Student: The target is a helicase associated domain protein from Streptomyces: MTKSPRKAQQAFQRGLAALTQWVEREGADRSVPRGHGEPIAVHGEAEPVTVKLGICITNTKTRRDKLTTDQLDALRKLGVGWA

The starting nanobody, numbered sequentially along its chain, is: EVQLVESGGGLVKPGGSLRLSCAASGFTLSWLEMAWFRQAPGKEREFVSKIRSSGSTYYADSVKGRFTISRDNAKNSLYLQMNSLRAEDTAVYYCARSHLGEGDDYGIWGQGTLVTVSS

Structure prediction before any mutation:
Amino acid sequence: MTKSPRKAQQAFQRGLAALTQWVEREGADRSVPRGHGEPIAVHGEAEPVTVKLGICITNTKTRRDKLTTDQLDALRKLGVGWA
Amino acid sequence: EVQLVESGGGLVKPGGSLRLSCAASGFTLSWLEMAWFRQAPGKEREFVSKIRSSGSTYYADSVKGRFTISRDNAKNSLYLQMNSLRAEDTAVYYCARSHLGEGDDYGIWGQGTLVTVSS
């Protein structure tokens, strides 16, 4: 089952928001723990949405050939080395 | 665009001081480990100093007590204050940024600034 372009962009934006929040708190010179979930506030949601950040990073790396230039730039700005 | 640009190098007599600057663009400098390295002619690049996102600082034994690494988050800039300079400090000095989760592994480098210590 293939995600629609809008759903794929939403998933990327939530992962990026979660990673940014984690980096602001913990610093980017630390590894994200495997299995870490990062709660983020999402516009239009009454409760925080938890992003499985450790899995999200791994999946994004695996599918890096599918990322746009803008998406790769955003990851590079956070220090992602393969981006 | 992620970039690092060094400045502040020059010619100085032994015992003198210089302050090197590294302007970062395209990322938040304080979020990542930042470092200074140097390379003298005919030698391998060597570690000088680093500052972690936490603010913890580290120095090569050869520069401890003489050099101070610092950053200014408002200016998104890294600095190296070099005091009591010696001829062996002559080198091109480079600013470097680590990768996410990979301290001590630097993927972004500046072009360098030359420091010459000569009588």

Tutor: All structures and binding effects here are computed predictions, not laboratory measurements.

Student: Consider Trp31→Ile with Arg52→Ser in the binder. Does the pair raise, lower or preserve binding?

Tutor: It lowers predicted binding. The binder gives up a large aromatic ring in CDR1, its first binding loop, and a positive charge in CDR2. Neither design has a reliable pose, so contacts cannot explain the drop.

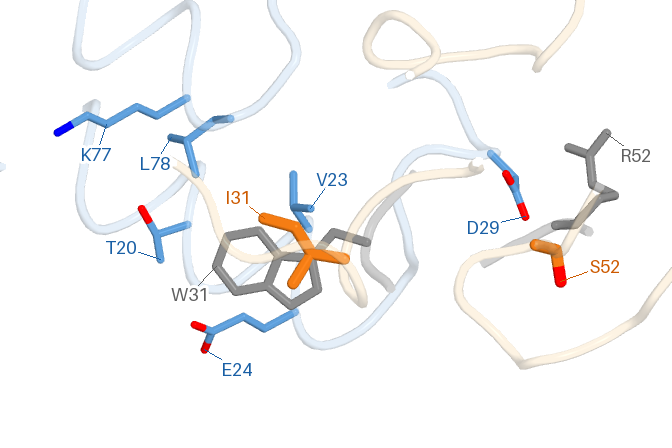
Trp31→Ile and Arg52→Ser, with old side chains gray, new ones orange, and target residues, including Val23, Glu24 and Asp29, blue. In every panel, a dashed line is a polar contact in that particular model; the description keeps to bonds found in a majority of the models.

Student: Does Arg97→Glu weaken or strengthen the grip?

Tutor: It weakens the predicted grip. This reverses a charge in CDR3, but with both poses uncertain, no target partner can be named.

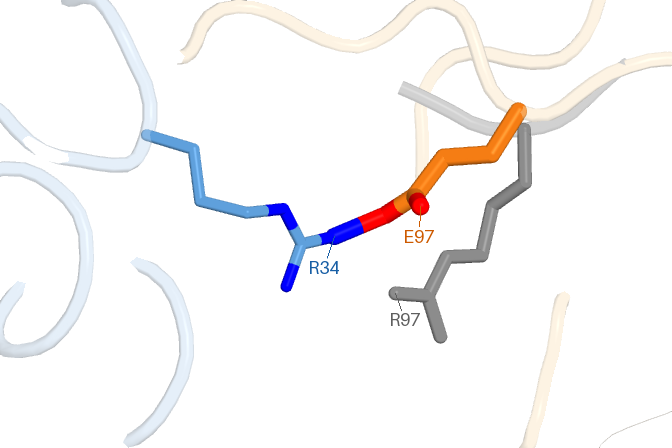
Arg97→Glu with target Arg34, the old binder overlaid on the new pose.

Student: Suppose I introduce Glu33→Tyr. What happens to binding?

Tutor: Predicted binding decreases. Trading this CDR1 acid for a bulky, neutral ring leaves the binder without a dependable placement, and the cause is unclear.

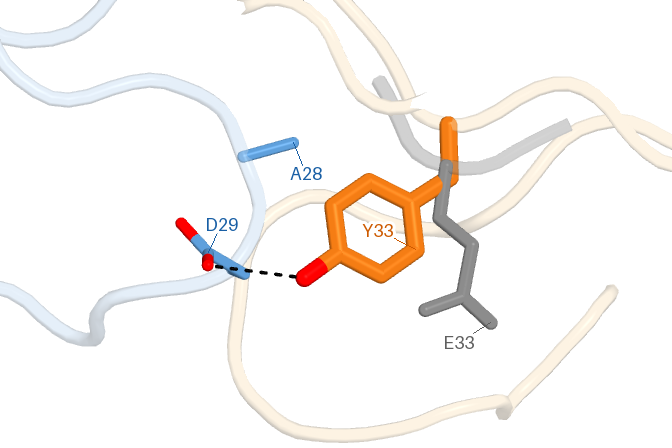
Glu33→Tyr with target Ala28 and Asp29.

Student: Is the candidate with Phe27→Leu and Arg97→Asn a stronger binder?

Tutor: No, it is predicted to be weaker. CDR1 loses a ring and CDR3 a charge, with no trustworthy pose to show which matters. The start remains the best design so far.

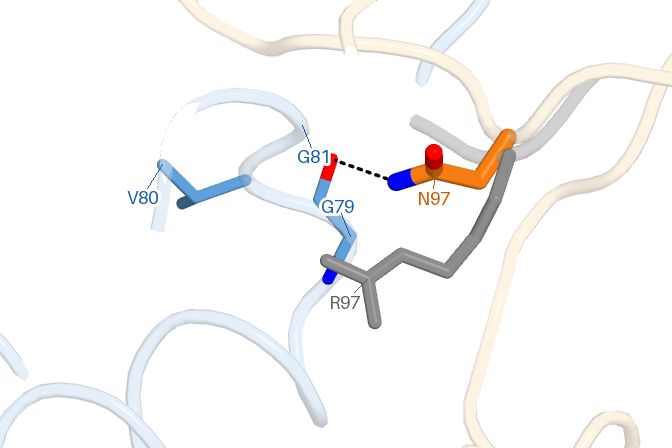
Arg97→Asn with target Gly79, Val80 and Gly81, the old binder overlaid on the new pose.

Student: Good or bad for binding: Glu33→Leu with Leu100→Ile?

Tutor: Good, by prediction, and this becomes the best design so far. A credible pose appears. In CDR3, Ile100 rests against target Ala28, Gly79 and Val80, making a backbone hydrogen bond with Gly79. In CDR1, Leu33 just grazes target Asp29.

Removing an acid beside Asp29 may relieve repulsion. Tyrosine also removes that charge and fares worse, however, so shape may matter too. Neither substitution can take sole credit.

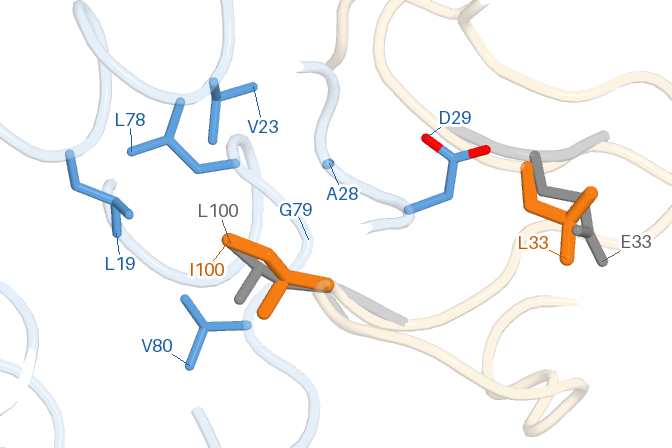
Leu100→Ile and Glu33→Leu with target Ala28, Asp29, Gly79 and Val80.

Student: Consider Gly26→Glu and Ser53→Val on that design. Do they raise, lower or preserve binding?

Tutor: They lower predicted binding sharply, and the pose becomes uncertain. Beforehand, Gly26 in CDR1 brushes target Lys77, while Ser53 in CDR2 hydrogen-bonds to target Asp29 through both backbone and side chain. Valine has no hydroxyl to offer, a plausible cause, though the glutamate may contribute.

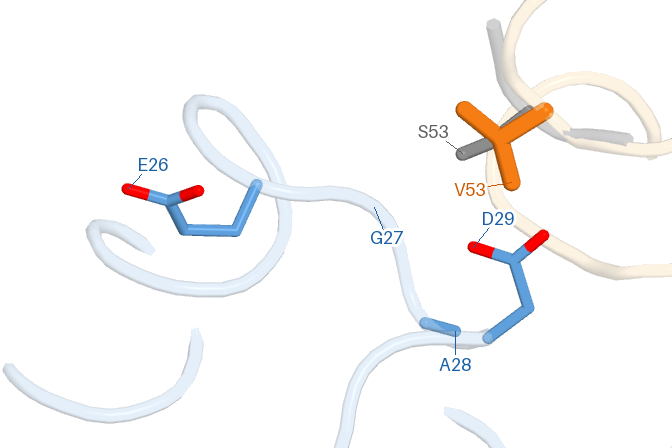
Ser53→Val with target Gly27, Ala28 and Asp29.

Student: Do Leu32→Thr and Ile100→Arg weaken or strengthen the grip?

Tutor: They greatly weaken the predicted grip, leaving no reliable pose. Leu32 in CDR1 and Ile100 both lie against target Ala28 before the change. Arginine's long, charged side chain may suit that nonpolar patch poorly, but its effect is not separated from threonine's.

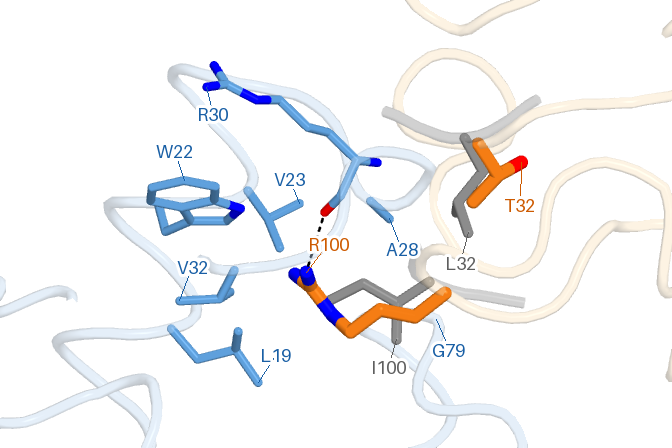
Ile100→Arg and Leu32→Thr with target Leu19, Val23, Ala28 and Gly79.

Student: What happens if I introduce Arg52→Leu and Glu102→Asp?

Tutor: Predicted binding falls steeply, and the placement is unresolved. In the best design so far, Arg52 forms a salt bridge with target Asp29, and Glu102 in CDR3 leans on target Arg30. Leucine cannot pair with a charge, while aspartate stays acidic but has less reach. Either could hurt.

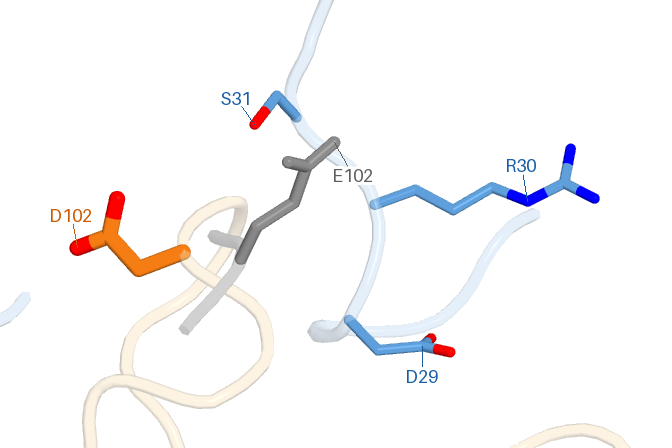
Glu102→Asp with target Asp29, Arg30 and Ser31.

Student: Is the candidate with Ser53→Lys and Gly101→Glu stronger?

Tutor: No, it is predicted to be far weaker, with no convincing pose. Lysine might seem a match for target Asp29, but it replaces serine's compact hydrogen-bonding side chain. Gly101 in CDR3 bonds backbone to backbone with target Ala28, a close approach that a side chain might disturb.

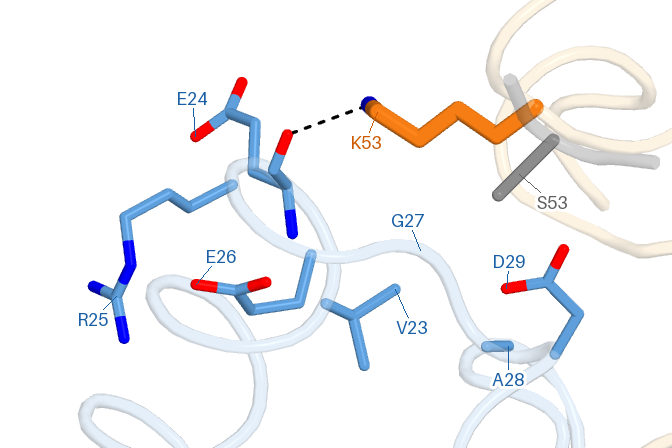
Ser53→Lys with target Glu24, Glu26 and Asp29.

Student: Good or bad for binding: Ser53→Asn alone?

Tutor: Very bad, according to the prediction, and here position 53 is isolated. The pose that supports serine's bonds to target Asp29 gives way to an uncertain one. Asparagine can form hydrogen bonds too, so serine's small size and exact geometry probably matter beyond its polarity.

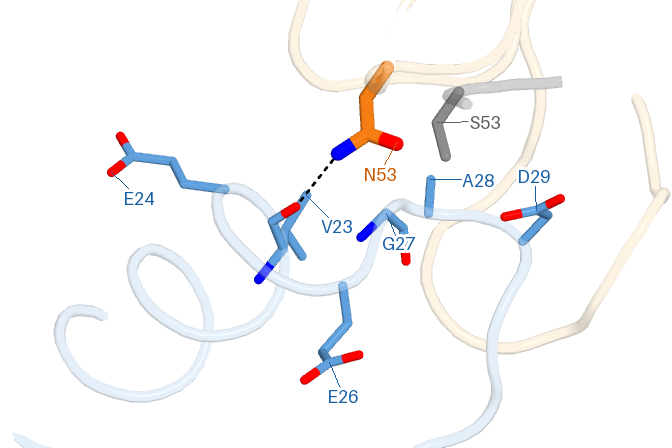
Ser53→Asn with target Gly27, Ala28 and Asp29.

Student: Consider Trp31→Val with Glu102→Met. Is binding raised, lowered or preserved?

Tutor: Predicted binding is much lower, without a dependable pose. Trp31 spreads across the target's helical residues Thr20, Val23, Glu24 and Leu78, and its backbone bonds with that of target Ala28. Valine is probably too small to cover this surface. Methionine also removes a negative charge beside target Arg30, so the blame may be shared.

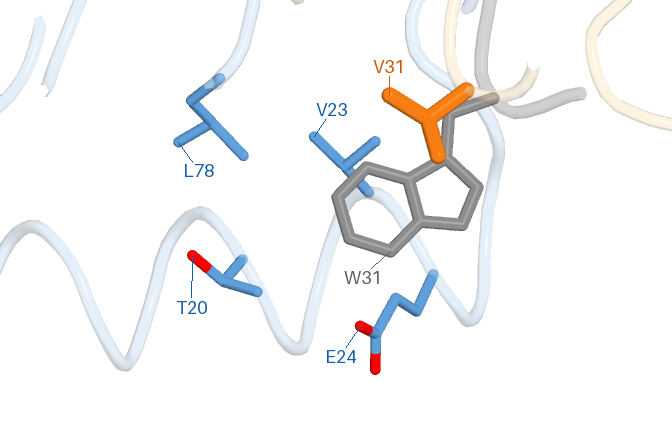
Trp31→Val with target Thr20, Val23, Glu24 and Leu78.

Student: Do Ser53→Thr and Glu102→Asp weaken or strengthen the grip?

Tutor: They weaken the predicted grip severely, and no clear placement remains. Threonine keeps a hydroxyl, but its extra methyl may crowd the approach to target Asp29. The shorter aspartate may reach target Arg30 less well. Even a conservative pair can be costly.

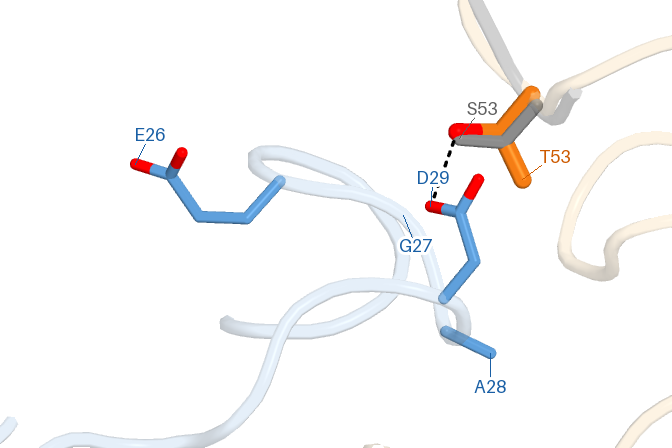
Ser53→Thr with target Gly27, Ala28 and Asp29.

Student: Suppose I introduce Leu32→Ser. What happens?

Tutor: Predicted binding increases, making this the best design so far. Serine only skims target Ala28, where leucine sits snugly, so that contact does not explain the gain. Elsewhere, binder Leu33 and Arg52 settle against target Asp29, and Arg52 adds a hydrogen bond to its backbone. Meanwhile, binder Phe27 and Trp31 lose their packing against target Lys77 and Leu78, respectively. The smaller residue may let the binder sit more favorably around Asp29.

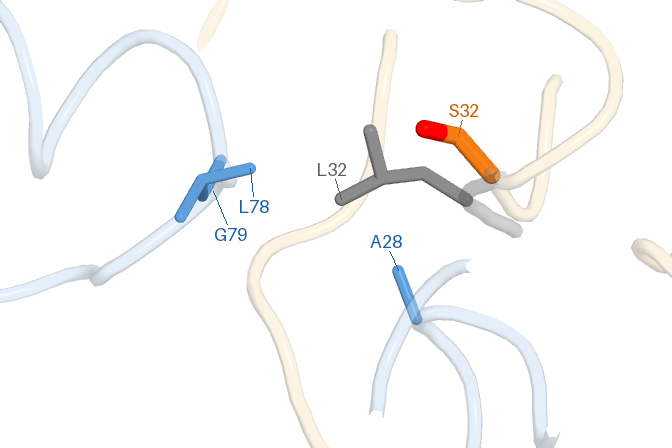
Leu32→Ser with target Ala28, Leu78 and Gly79.

Student: Is that design stronger with Leu33→Tyr and Arg52→Tyr?

Tutor: No, it is predicted to be much weaker, and its pose is unreliable. Both original residues meet target Asp29. Tyrosine cannot replace arginine's salt bridge, and two large rings may crowd that spot.

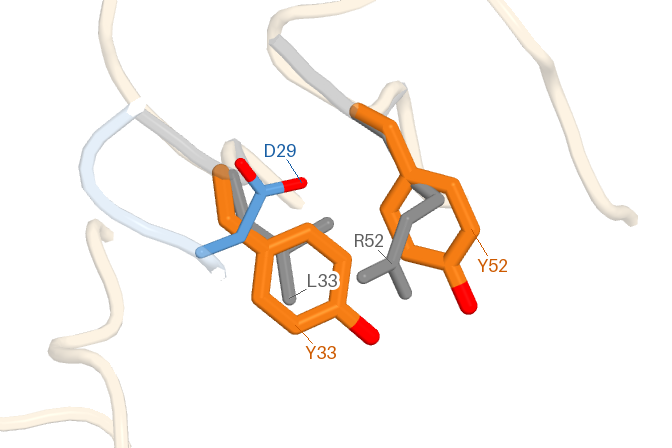
Leu33→Tyr and Arg52→Tyr with target Asp29, the candidate overlaid on the earlier design's pose.

Student: Good or bad for binding: Gly26→Gln with Ile100→Leu?

Tutor: Good, in the prediction, and both carry forward into the best design so far. Where glycine hardly reaches target Lys77, Gln26 lies against it and forms a hydrogen bond. Leu100 keeps isoleucine's current contacts with target Leu19, Ala28 and Gly79, including the backbone bond, and trades Leu78 for Val80. Binder Phe27 and Trp31 also regain target Lys77 and Leu78. Glutamine's new bond is a plausible reason, but neither substitution is isolated.

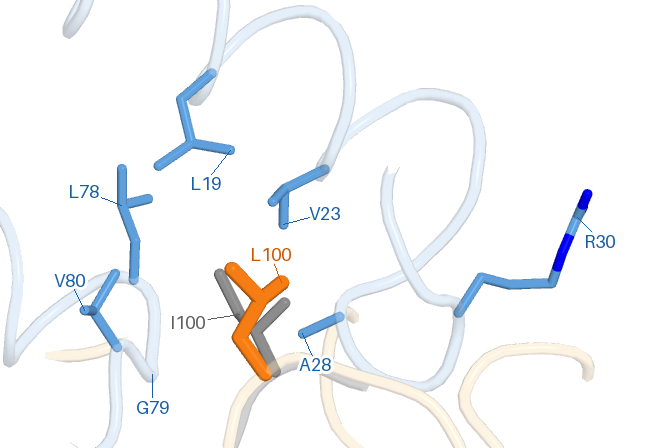
Ile100→Leu with target Leu19, Ala28, Leu78, Gly79 and Val80.

Student: Consider Gln26→Gly with Trp31→Ile. Do they raise, lower or preserve binding?

Tutor: They lower predicted binding. Glycine gives up the hydrogen bond to target Lys77 and most of that contact. Ile31 retains target Val23 and the backbone bond with Ala28, but loses Thr20, Glu24 and Leu78. The reduced coverage of the target's helices probably accounts for the decline.

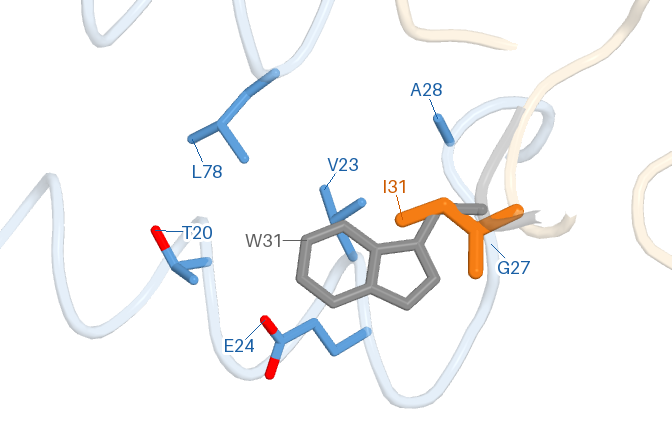
Trp31→Ile with target Thr20, Val23, Glu24 and Leu78.

Student: Do Leu33→Ile and Gly101→Asn weaken or strengthen the grip?

Tutor: They weaken the predicted grip drastically, leaving the pose in doubt. Isoleucine branches nearer the backbone than leucine and may fit differently against target Asp29. Asparagine may obstruct the backbone bond that Gly101 makes with target Ala28. The two effects cannot be separated.

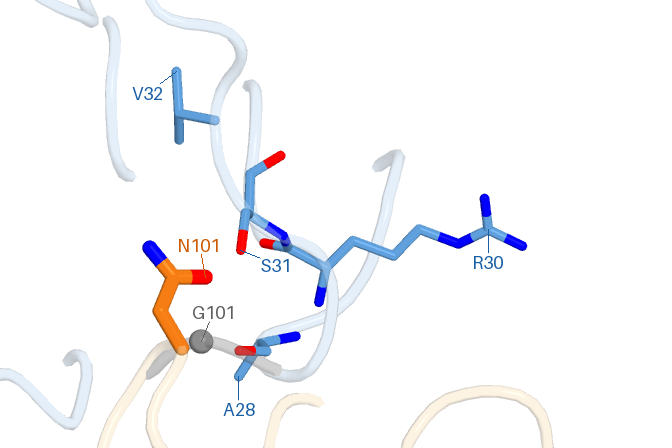
Gly101→Asn with target Ala28, Arg30 and Ser31.

Student: What happens if I introduce Leu100→Tyr?

Tutor: Predicted binding decreases. Tyrosine keeps the contacts with target Ala28, Gly79 and Val80, reaches target Ser31 and Val32, and hydrogen-bonds to the Val32 backbone. But it loses target Leu19, and binder Arg97 loses its bond to the backbone of target Lys77. The new contacts apparently do not repay those losses.

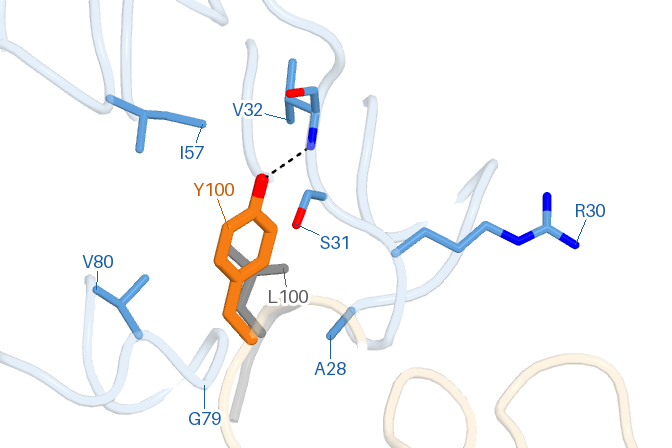
Leu100→Tyr with target Ala28, Ser31, Val32, Gly79 and Val80.

Student: Which design ranks best overall?

Tutor: The one that differs from the start by Gly26→Gln, Leu32→Ser and Glu33→Leu, with position 100 back at leucine. Its predicted binding is far better than the start's, and its interface is modelled with moderate confidence.

Its sequence is: EVQLVESGGGLVKPGGSLRLSCAASQFTLSWSLMAWFRQAPGKEREFVSKIRSSGSTYYADSVKGRFTISRDNAKNSLYLQMNSLRAEDTAVYYCARSHLGEGDDYGIWGQGTLVTVSS

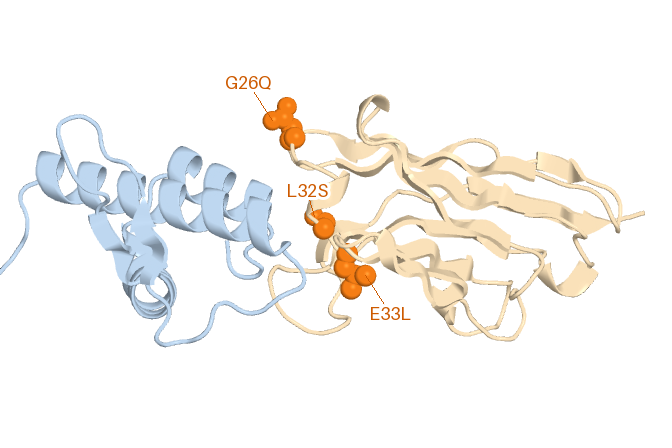
The whole final complex, with the target pale blue, the binder pale orange, and side chains that differ from the start as orange spheres.

Student: What does this target want from a binder?

Tutor: The predictions favor a close fit around the target loop containing Ala28 and Asp29. Asp29 takes a salt bridge from binder Arg52, hydrogen bonds from the small Ser53, and packing from the uncharged Leu33. Ala28 pairs with the backbones of binder Trp31 and Gly101. Nearby, at binder position 32, serine is preferred to leucine.

They also favor a broad aromatic side chain, Trp31, across the target's helices, and an aliphatic one, Leu100, against target Leu19, Ala28, Gly79 and Val80. Binder Gln26 and Phe27 meet target Lys77, while Arg97 donates hydrogen bonds to the target backbone at Arg76 and Lys77.

The clearest things to avoid, from single substitutions, are asparagine at binder position 53, glutamate at 97, and tyrosine at 33 or 100. Shrinking Trp31, replacing Arg52 or Glu102, placing arginine at 100, or giving Gly101 a side chain also looks unfavorable in the predictions, though that evidence comes only from paired substitutions.